Scientist: The target is a ProQ/FinO domain-containing protein from Betaproteobacteria: MPNIPQHRDPVLAQLIAAYPAFRDTRPLALGIHKLIMAAHPEIDKGALRKTLQRYTAATKYLKAIAAGGARFGLDGQPAGEITAEQQKQAADSVKERFRKQAEQRREMLKAQEHQTKLNQLVDKFKQR

The starting antibody Fv is: VH: QVQLQESGPGLVKPSQTLSLTCTVSAYPKDFYYDWNWIRQHPGKGLEWIGYIDMFDDTYYNPSLKSRVTISRDTSKNQFSLKLSSVTAADTAVYYCARDGGKGSAFSWGQGTTLTVSS VL: DIQMTQSPSSLSASVGDRVTITCRASQNIYDDFAWYQQKPGKVPKPLIYSATNLASGVPSRFSGSGSGTDFTLTISSLQPEDVATYFCHQDYDDPLTFGAGTKLELK

The two are predicted to dock like this:
């Protein structure tokens, strides 16, 4: 999964600078977008939508949800809980991402090993 | 892993309003996805109809905008399409799809065929 | 509106061939780009998201490259089950648009 650096998303940078919930990657209260819009009417609604889509889909955030516990509002106070279903769904997503990464790494190593063996064979024939 | 399923009438008469519903198997309330309707005419490509976002704002293909309404009911894990004043040109397979999730571009439903015939 | 121009519209290739399909966006869409595979009577299946990332369950013979306006889908060694129509798609700006498709057939 691509991980977009925070400096390429000015809305995210603003939220991280302003709020511990974003700075610490805490599980967010349901409906957090409404709280953000109320506090920051200057933020473009479409830009906020894209920011939250990318942020809450990121592996770091999914790990926070998979850990369970409380959700947090902009003031840093508890505002709801992670349900067992939400926690399991996030954990399953994280597990699948790591499985996919390991599979891709294994395929890359196989291809690299094959190419190394071919290069070694070519070199041996050249020395003959 | 999200699953989407379209439901609707299959056959609609000209000038009527098509109404389709997409049921989402697990609607994660803290994930901010766009909920799309897309159609495909027989033997042709894909046409985006529109989506509804996390703010309940709707975005429609300009070619269909005057006839399209998309809505959602998160309490039922559903979102819906209404297409008014249908004609034979609206005959197609209709898909619902989720956009913006990590791990895939769209998560597609199975599609439902709509035939407009007198 | 962002036009997605796909090339070729159809092609025939043999099992084992390297196949390349291209798509050009009428403006910069960064990496907000995907490839889909659709077999007759079936739902489109995601192949590549964010221009270069392999979707879940997609064989490693598929790869995507490009950014900005020019994008490429490559099948390194064509298999019989790869016979399908391939669509490109942008989700950078509304209206969301698809390429017209590339029909891939076996010789």
């Amino acid at each position: 999964m691509p991980n977009i650096p925070q400096h390429r998303d000015p809305v995210l940078a603003q939220l991280i600078a302003a709020y511990p919930a974003f700075r610490d990657t805490r599980p967010l209260a349901l409906g957090i977008h409404k709280l953000i819009m109320a506090a920051h009417p200057e933020i473009d609604k479409g830009a906020l939508r894209k920011t939250l889509q990318r942020y809450t889909a990121a592996t770091k955030y999914l790990k926070a949800i998979a850990a369970g516990g409380a959700r947090f509002g902009l003031d840093g106070q508890p505002a709801g809980e992670i349900t067992a279903e939400q926690q399991k769904q996030a954990a399953d997503s994280v597990k699948e991402r790591f499985r996919k990464q390991a599979e891709q790494r294994r395929e890359m190593l196989k291809a690299q090993e094959h190419q190394t063996k071919l290069n070694q064979l070519v070199d041996k024939f050249k020395q003959r | 892993q999200v699953q989407l399923q379209e439901s609707g009438p299959g056959l609609v008469k000209p000038s009527q309003t098509l109404s389709l519903t997409c049921t989402v198997s697990a609607y994660p309330k803290d994930f901010y996805y766009d909920w799309n309707w897309i159609r495909q005419h027989p033997g042709k490509g894909l046409e985006w109809i529109g989506y509804i976002d996390m703010f309940d704002d709707t975005y429609y293909n300009p070619s269909l905008k005057s006839r399209v309404t998309i809505s959602r009911d998160t309490s039922k894990n559903q979102f819906s399409l209404k297409l008014s004043s249908v004609t034979a040109a609206d005959t197609a397979v209709y898909y619902c799809a989720r956009d913006g999730g990590k791990g895939s571009a769209f998560s597609w439903g199975q599609g439902t065929t709509l035939t407009v015939s007198s | 509106d962002i036009q997605m121009t796909q090339s070729p519209s159809s092609l025939s290739a043999s099992v084992g061939d390297r196949v390349t399909i291209t798509c050009r966006a009428s403006q910069n869409i960064y990496d907000d780009f995907a490839w889909y595979q659709q077999k007759p009577g079936k739902v489109p299946k995601p192949l590549i998201y964010s221009a270069t990332n392999l979707a879940s369950g997609v064989p490693s013979r598929f790869s995507g490259s490009g950014s900005g306006t020019d994008f490429t889908l490559t099948i390194s060694s064509l298999q019989p089950e790869d016979v399908a129509t391939y669509f490109c798609h942008q989700d950078y700006d509304d209206p969301l648009t698809f390429g017209a498709g590339t029909k891939l057939e076996l010789k």

Colleague: Every structure and binding effect here is computed, not measured.

Scientist: Numbering sequentially along each chain, what does heavy-chain proline 28 to asparagine do?

Colleague: It gives a predicted gain and joins the parent sequence. In CDR-H1, proline has no stable contact, and asparagine only grazes target Gln89. That explains little, though removing a rigid proline may let the loop settle better.

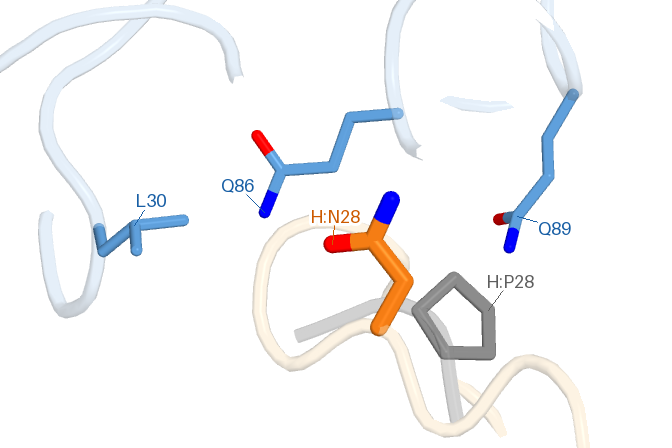
Heavy-chain proline 28 to asparagine, with the old side chain gray, the new one orange, and target Leu30, Gln86 and Gln89 blue. Only one of the repeated predictions is pictured each time, with dashes for its possible hydrogen bonds; some don't hold up in repeat predictions, and the text doesn't count them.

Scientist: What about heavy-chain aspartate 30 to proline with phenylalanine 55 to serine?

Colleague: A large predicted loss, so neither stays. In the parent sequence, Asp30 forms a salt bridge with target Arg71, while Phe55 in CDR-H2 rests against target His33, Met37, Lys45 and Leu48. The design cannot be placed reliably, and losing either the charge or the ring could be responsible.

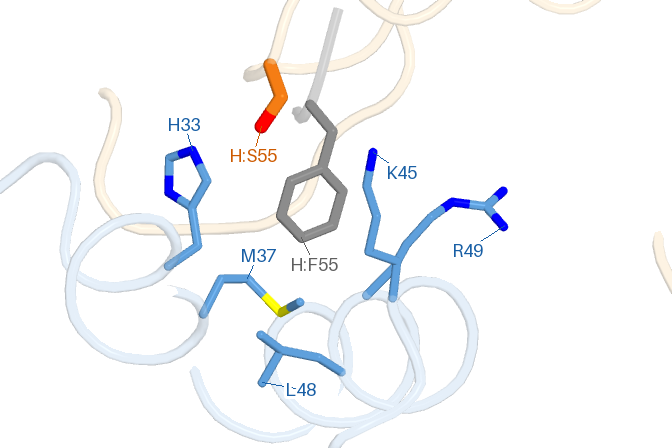
Heavy-chain phenylalanine 55 to serine, overlaid on the parent pose, with target His33, Met37, Lys45 and Leu48.

Scientist: And heavy-chain tyrosine 32 to proline?

Colleague: The modelled interaction gets weaker, so tyrosine stays. This CDR-H1 residue hydrogen-bonds to target His33 and lies against His33, Leu52, Gln53 and Thr56, all in helices. Proline keeps the Leu52 and Gln53 contacts but loses the others, and the pose moves. New light-chain contacts with target Arg8 apparently do not compensate.

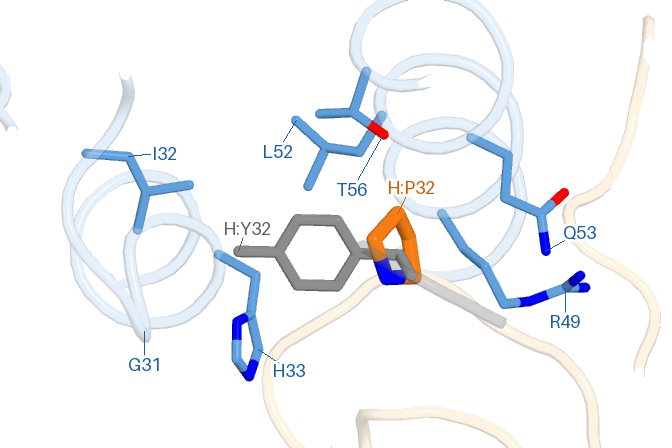
Heavy-chain tyrosine 32 to proline, with target His33, Leu52, Gln53 and Thr56.

Scientist: How does heavy-chain tyrosine 32 to phenylalanine fare?

Colleague: It is predicted to be very harmful and is dropped. No dependable pose emerges. Phenylalanine keeps the ring but lacks the hydroxyl, suggesting that the hydrogen bond to target His33 matters.

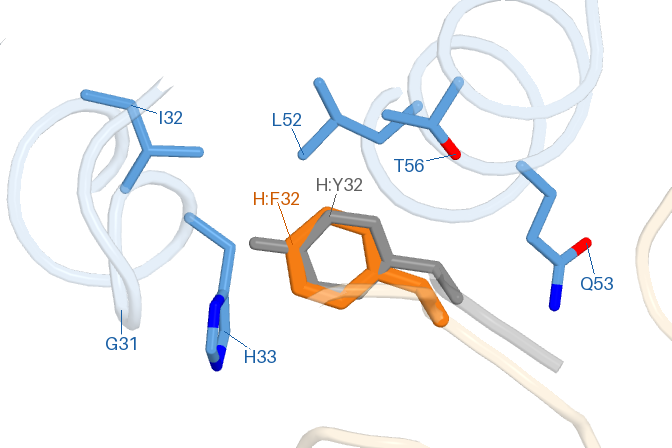
Heavy-chain tyrosine 32 to phenylalanine, with target His33, Leu52, Gln53 and Thr56.

Scientist: What of heavy-chain lysine 102 to arginine with light-chain tyrosine 30 to aspartate?

Colleague: The modelled interaction gets stronger, and both carry forward. In CDR-H3, lysine brushes target Lys50, and arginine sits close to that like charge, hardly an obvious benefit. Neither light-chain residue, in CDR-L1, makes lasting contact. Heavy-chain Asp30 gains packing against target Ile65, but neither mutation can be credited alone.

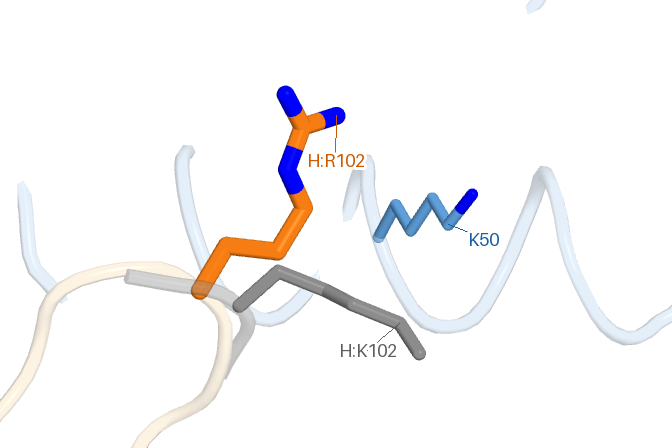
Heavy-chain lysine 102 to arginine, with target Lys50.

Scientist: And heavy-chain tyrosine 51 to leucine?

Colleague: That is a predicted loss, leaving the parent sequence unchanged. Tyr51 in CDR-H2 lies against target Arg49 and hydrogen-bonds to it. Leucine, shorter and without a hydroxyl, scarcely reaches it, which probably explains the loss. A backbone hydrogen bond between light-chain Leu54 and target Lys100 also disappears.

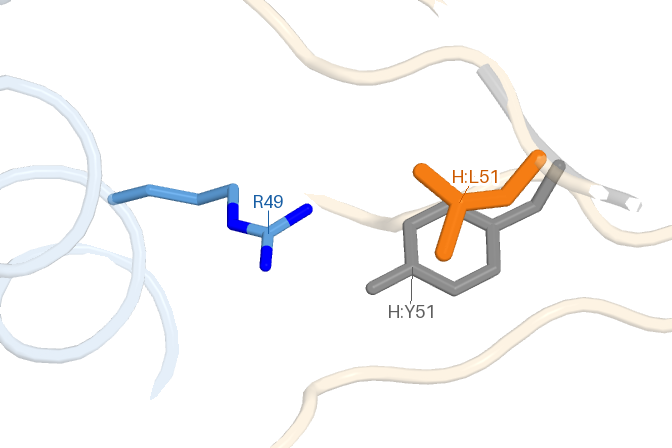
Heavy-chain tyrosine 51 to leucine, with target Arg49.

Scientist: What happens with heavy-chain tyrosine 32 to methionine plus methionine 54 to valine?

Colleague: The pair is predicted to be very harmful and is discarded. Tyr32 and Met54 both hydrogen-bond to target His33, the latter through backbone, and both touch target Gln53. Without a trustworthy new pose, the contacts cannot apportion the damage.

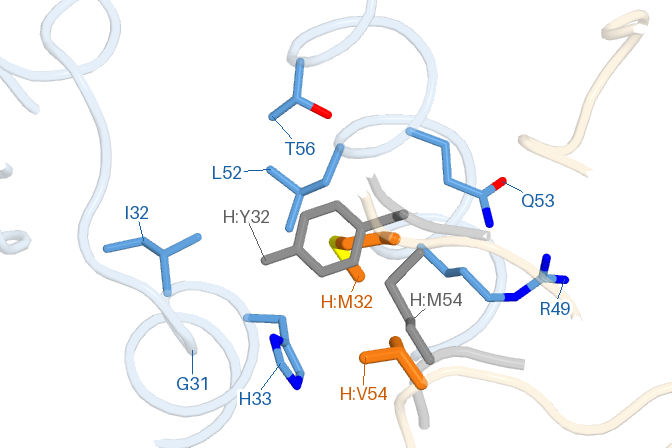
Heavy-chain tyrosine 32 to methionine and methionine 54 to valine, with target His33, Arg49 and Gln53.

Scientist: And heavy-chain asparagine 28 to arginine with aspartate 30 to arginine?

Colleague: A large predicted loss, so neither is kept. Asn28 only skims target Gln89, but Asp30 engages target Thr56, Ile65 and Arg71. Reversing its charge could repel Arg71, though the new pose is uncertain and the mutations come together.

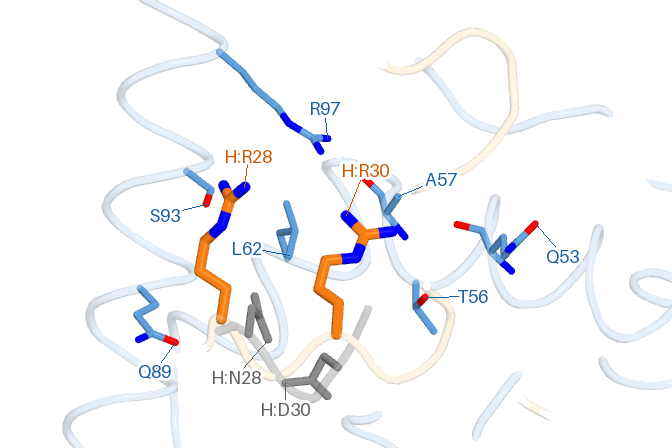
Heavy-chain asparagine 28 to arginine and aspartate 30 to arginine, overlaid on the parent pose, with target Thr56, Gln89 and Arg97.

Scientist: What does heavy-chain tyrosine 32 to methionine do alone?

Colleague: The modelled interaction gets much weaker, so tyrosine remains. Methionine touches target Leu52 and Thr56 and makes a backbone hydrogen bond to Gln53, but loses His33. Heavy-chain Asp30 and Phe31 also shed contacts, suggesting that tyrosine helps seat the loop.

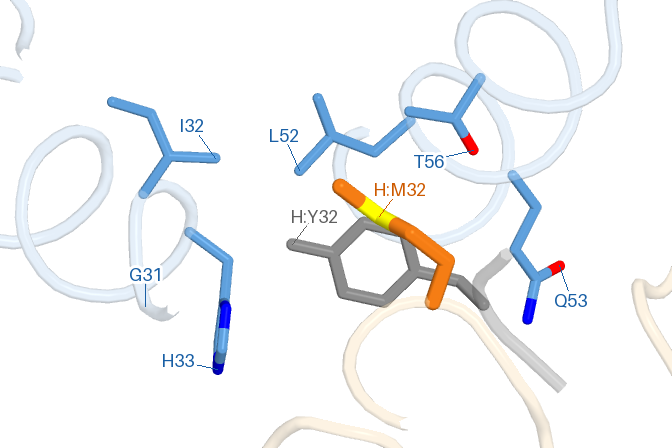
Heavy-chain tyrosine 32 to methionine, with target His33, Leu52, Gln53 and Thr56.

Scientist: How about heavy-chain tyrosine 32 to valine with glycine 100 to aspartate?

Colleague: This design shows a large predicted loss and is set aside. It has no reliable placement. Valine lacks the hydroxyl that bonds to target His33, while aspartate adds bulk and charge in CDR-H3, where glycine just grazes target Gln53. Either could contribute.

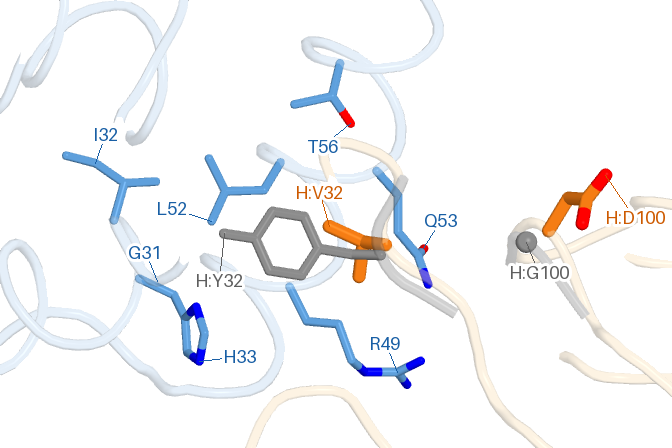
Heavy-chain tyrosine 32 to valine and glycine 100 to aspartate, with target His33, Arg49 and Gln53.

Scientist: And heavy-chain aspartate 30 to tyrosine?

Colleague: It is predicted to be very harmful, so aspartate stays. Tyrosine lies against target Leu30, Arg71 and Gln86 in a shifted pose, but cannot form the salt bridge to Arg71. Packing seems a poor substitute for that charge pairing.

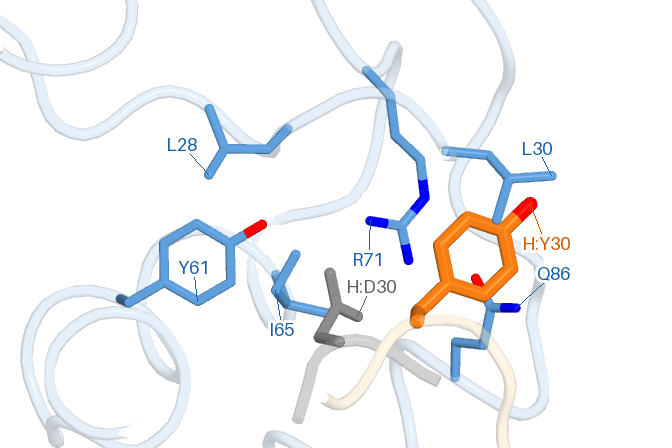
Heavy-chain aspartate 30 to tyrosine, with target Leu30, Ile65, Arg71 and Gln86.

Scientist: What about heavy-chain tyrosine 32 to arginine?

Colleague: A large predicted loss rules it out. No convincing pose forms. A flexible, charged side chain presumably cannot reproduce tyrosine's fit against target His33, Leu52, Gln53 and Thr56.

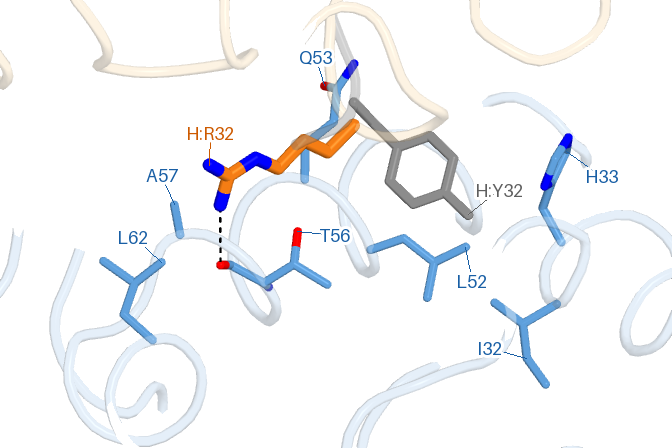
Heavy-chain tyrosine 32 to arginine, with target His33, Leu52, Gln53 and Thr56.

Scientist: And heavy-chain tyrosine 33 to aspartate?

Colleague: It is predicted to be helpful and enters the parent sequence. Both residues make only glancing contact with target Gln53. Neighbouring heavy-chain Tyr32 gains a backbone hydrogen bond to Gln53, while heavy-chain Tyr51 loses packing against target Arg49 and heavy-chain Met54 loses its hold on target His33. The benefit may be indirect, as these mixed changes do not clearly explain it.

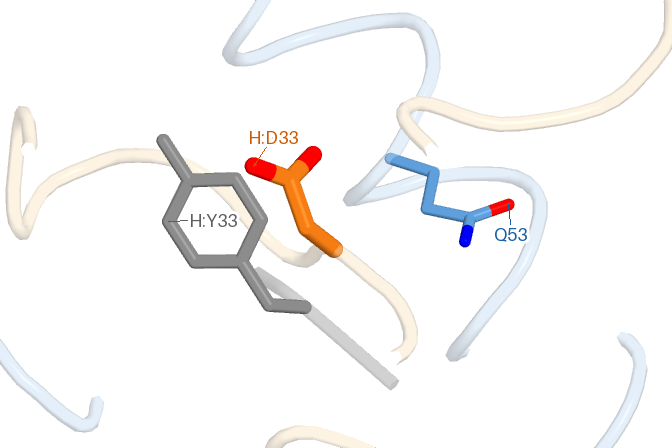
Heavy-chain tyrosine 33 to aspartate, with target Gln53.

Scientist: How does heavy-chain phenylalanine 55 to asparagine fare?

Colleague: The modelled interaction gets far weaker, so phenylalanine is retained. Its ring nestles among target His33, Met37, Lys45, Leu48, Arg49 and Leu52. Asparagine offers only a hydrogen bond to His33, and the binder shifts. This patch appears to favor a large hydrophobic group, consistent with the earlier serine design.

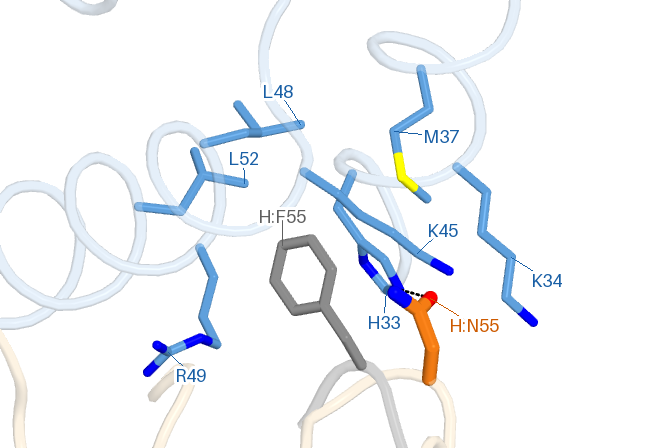
Heavy-chain phenylalanine 55 to asparagine, with target His33, Met37, Leu48 and Leu52.

Scientist: What of heavy-chain lysine 29 to glutamate with tyrosine 32 to methionine?

Colleague: Together they bring a large predicted loss and are dropped. Glutamate loses lysine's faint contact with target Leu30. Methionine keeps contact with target Leu52 and Gln53 but loses tyrosine's hydrogen bonds, which now include the backbone of target Ile32 and His33. The pose moves too. Methionine is suspect from its earlier result, but glutamate's share is unknown.

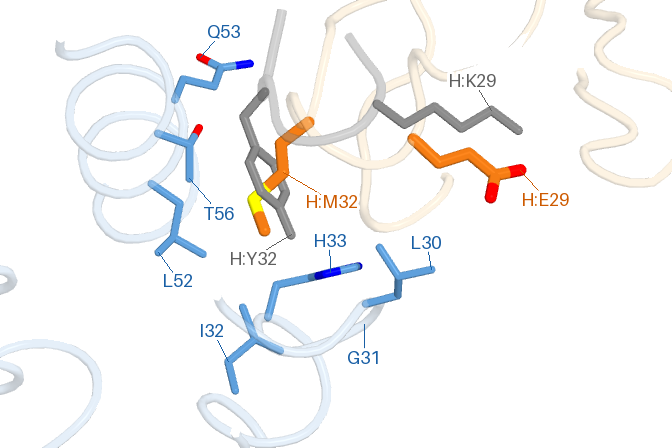
Heavy-chain lysine 29 to glutamate and tyrosine 32 to methionine, with target Leu30, Ile32, His33 and Leu52.

Scientist: And heavy-chain tyrosine 32 to methionine alone, in this parent sequence?

Colleague: It is predicted to be very harmful even without the glutamate, and is not kept. Methionine contacts target Gln53 and Thr56, but the bonds to Ile32 and His33 vanish. The binder moves, and heavy-chain Asp30 loses hydrogen bonds to target Thr56 and Tyr61.

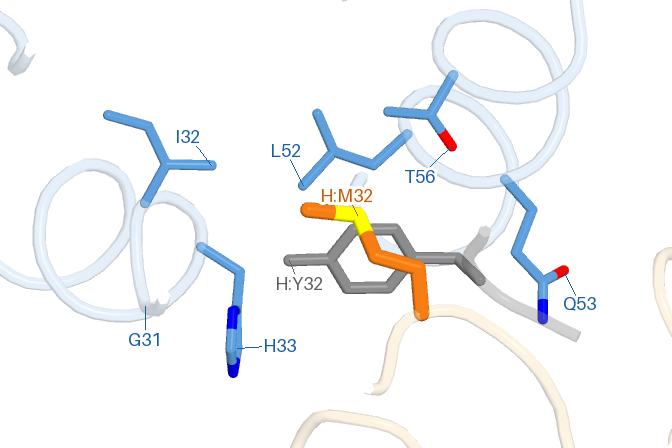
Heavy-chain tyrosine 32 to methionine, with target Ile32, His33, Gln53 and Thr56.

Scientist: Which design is best overall?

Colleague: The one combining heavy-chain proline 28 to asparagine, tyrosine 33 to aspartate and lysine 102 to arginine with light-chain tyrosine 30 to aspartate. It shows a large predicted gain over the start, with a confidently modelled interface: VH: QVQLQESGPGLVKPSQTLSLTCTVSAYNKDFYDDWNWIRQHPGKGLEWIGYIDMFDDTYYNPSLKSRVTISRDTSKNQFSLKLSSVTAADTAVYYCARDGGRGSAFSWGQGTTLTVSS VL: DIQMTQSPSSLSASVGDRVTITCRASQNIDDDFAWYQQKPGKVPKPLIYSATNLASGVPSRFSGSGSGTDFTLTISSLQPEDVATYFCHQDYDDPLTFGAGTKLELK

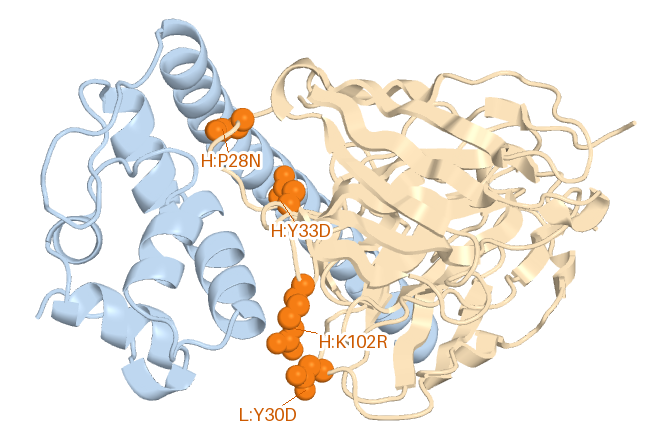
The whole final complex, with the target pale blue, the binder pale orange and the mutated side chains as orange spheres.

Scientist: So what does this target want from a binder?

Colleague: The predictions favor an interface carried by CDR-H1 and CDR-H2. Acidic heavy-chain residues meet the target's positive charges: Asp30 pairs with Arg71, Asp34 and Asp53 with Arg49, and Asp57 with Lys45. Heavy-chain aromatics cover the target's helices: Phe31 against Thr56, Ala57 and Leu62, Tyr32 bonded to Ile32 and His33, and Phe55 against Met37, Leu48 and Leu52.

Single mutations support keeping a negative charge at heavy-chain position 30, tyrosine's ring and hydroxyl at 32, tyrosine at 51 and a hydrophobic ring at 55. The other preferences rest on contacts alone. Above all, the predictions argue against replacing heavy-chain Tyr32, even with phenylalanine, removing the charge at 30, or making 55 small and polar. The predicted gains come instead from positions with little direct contact.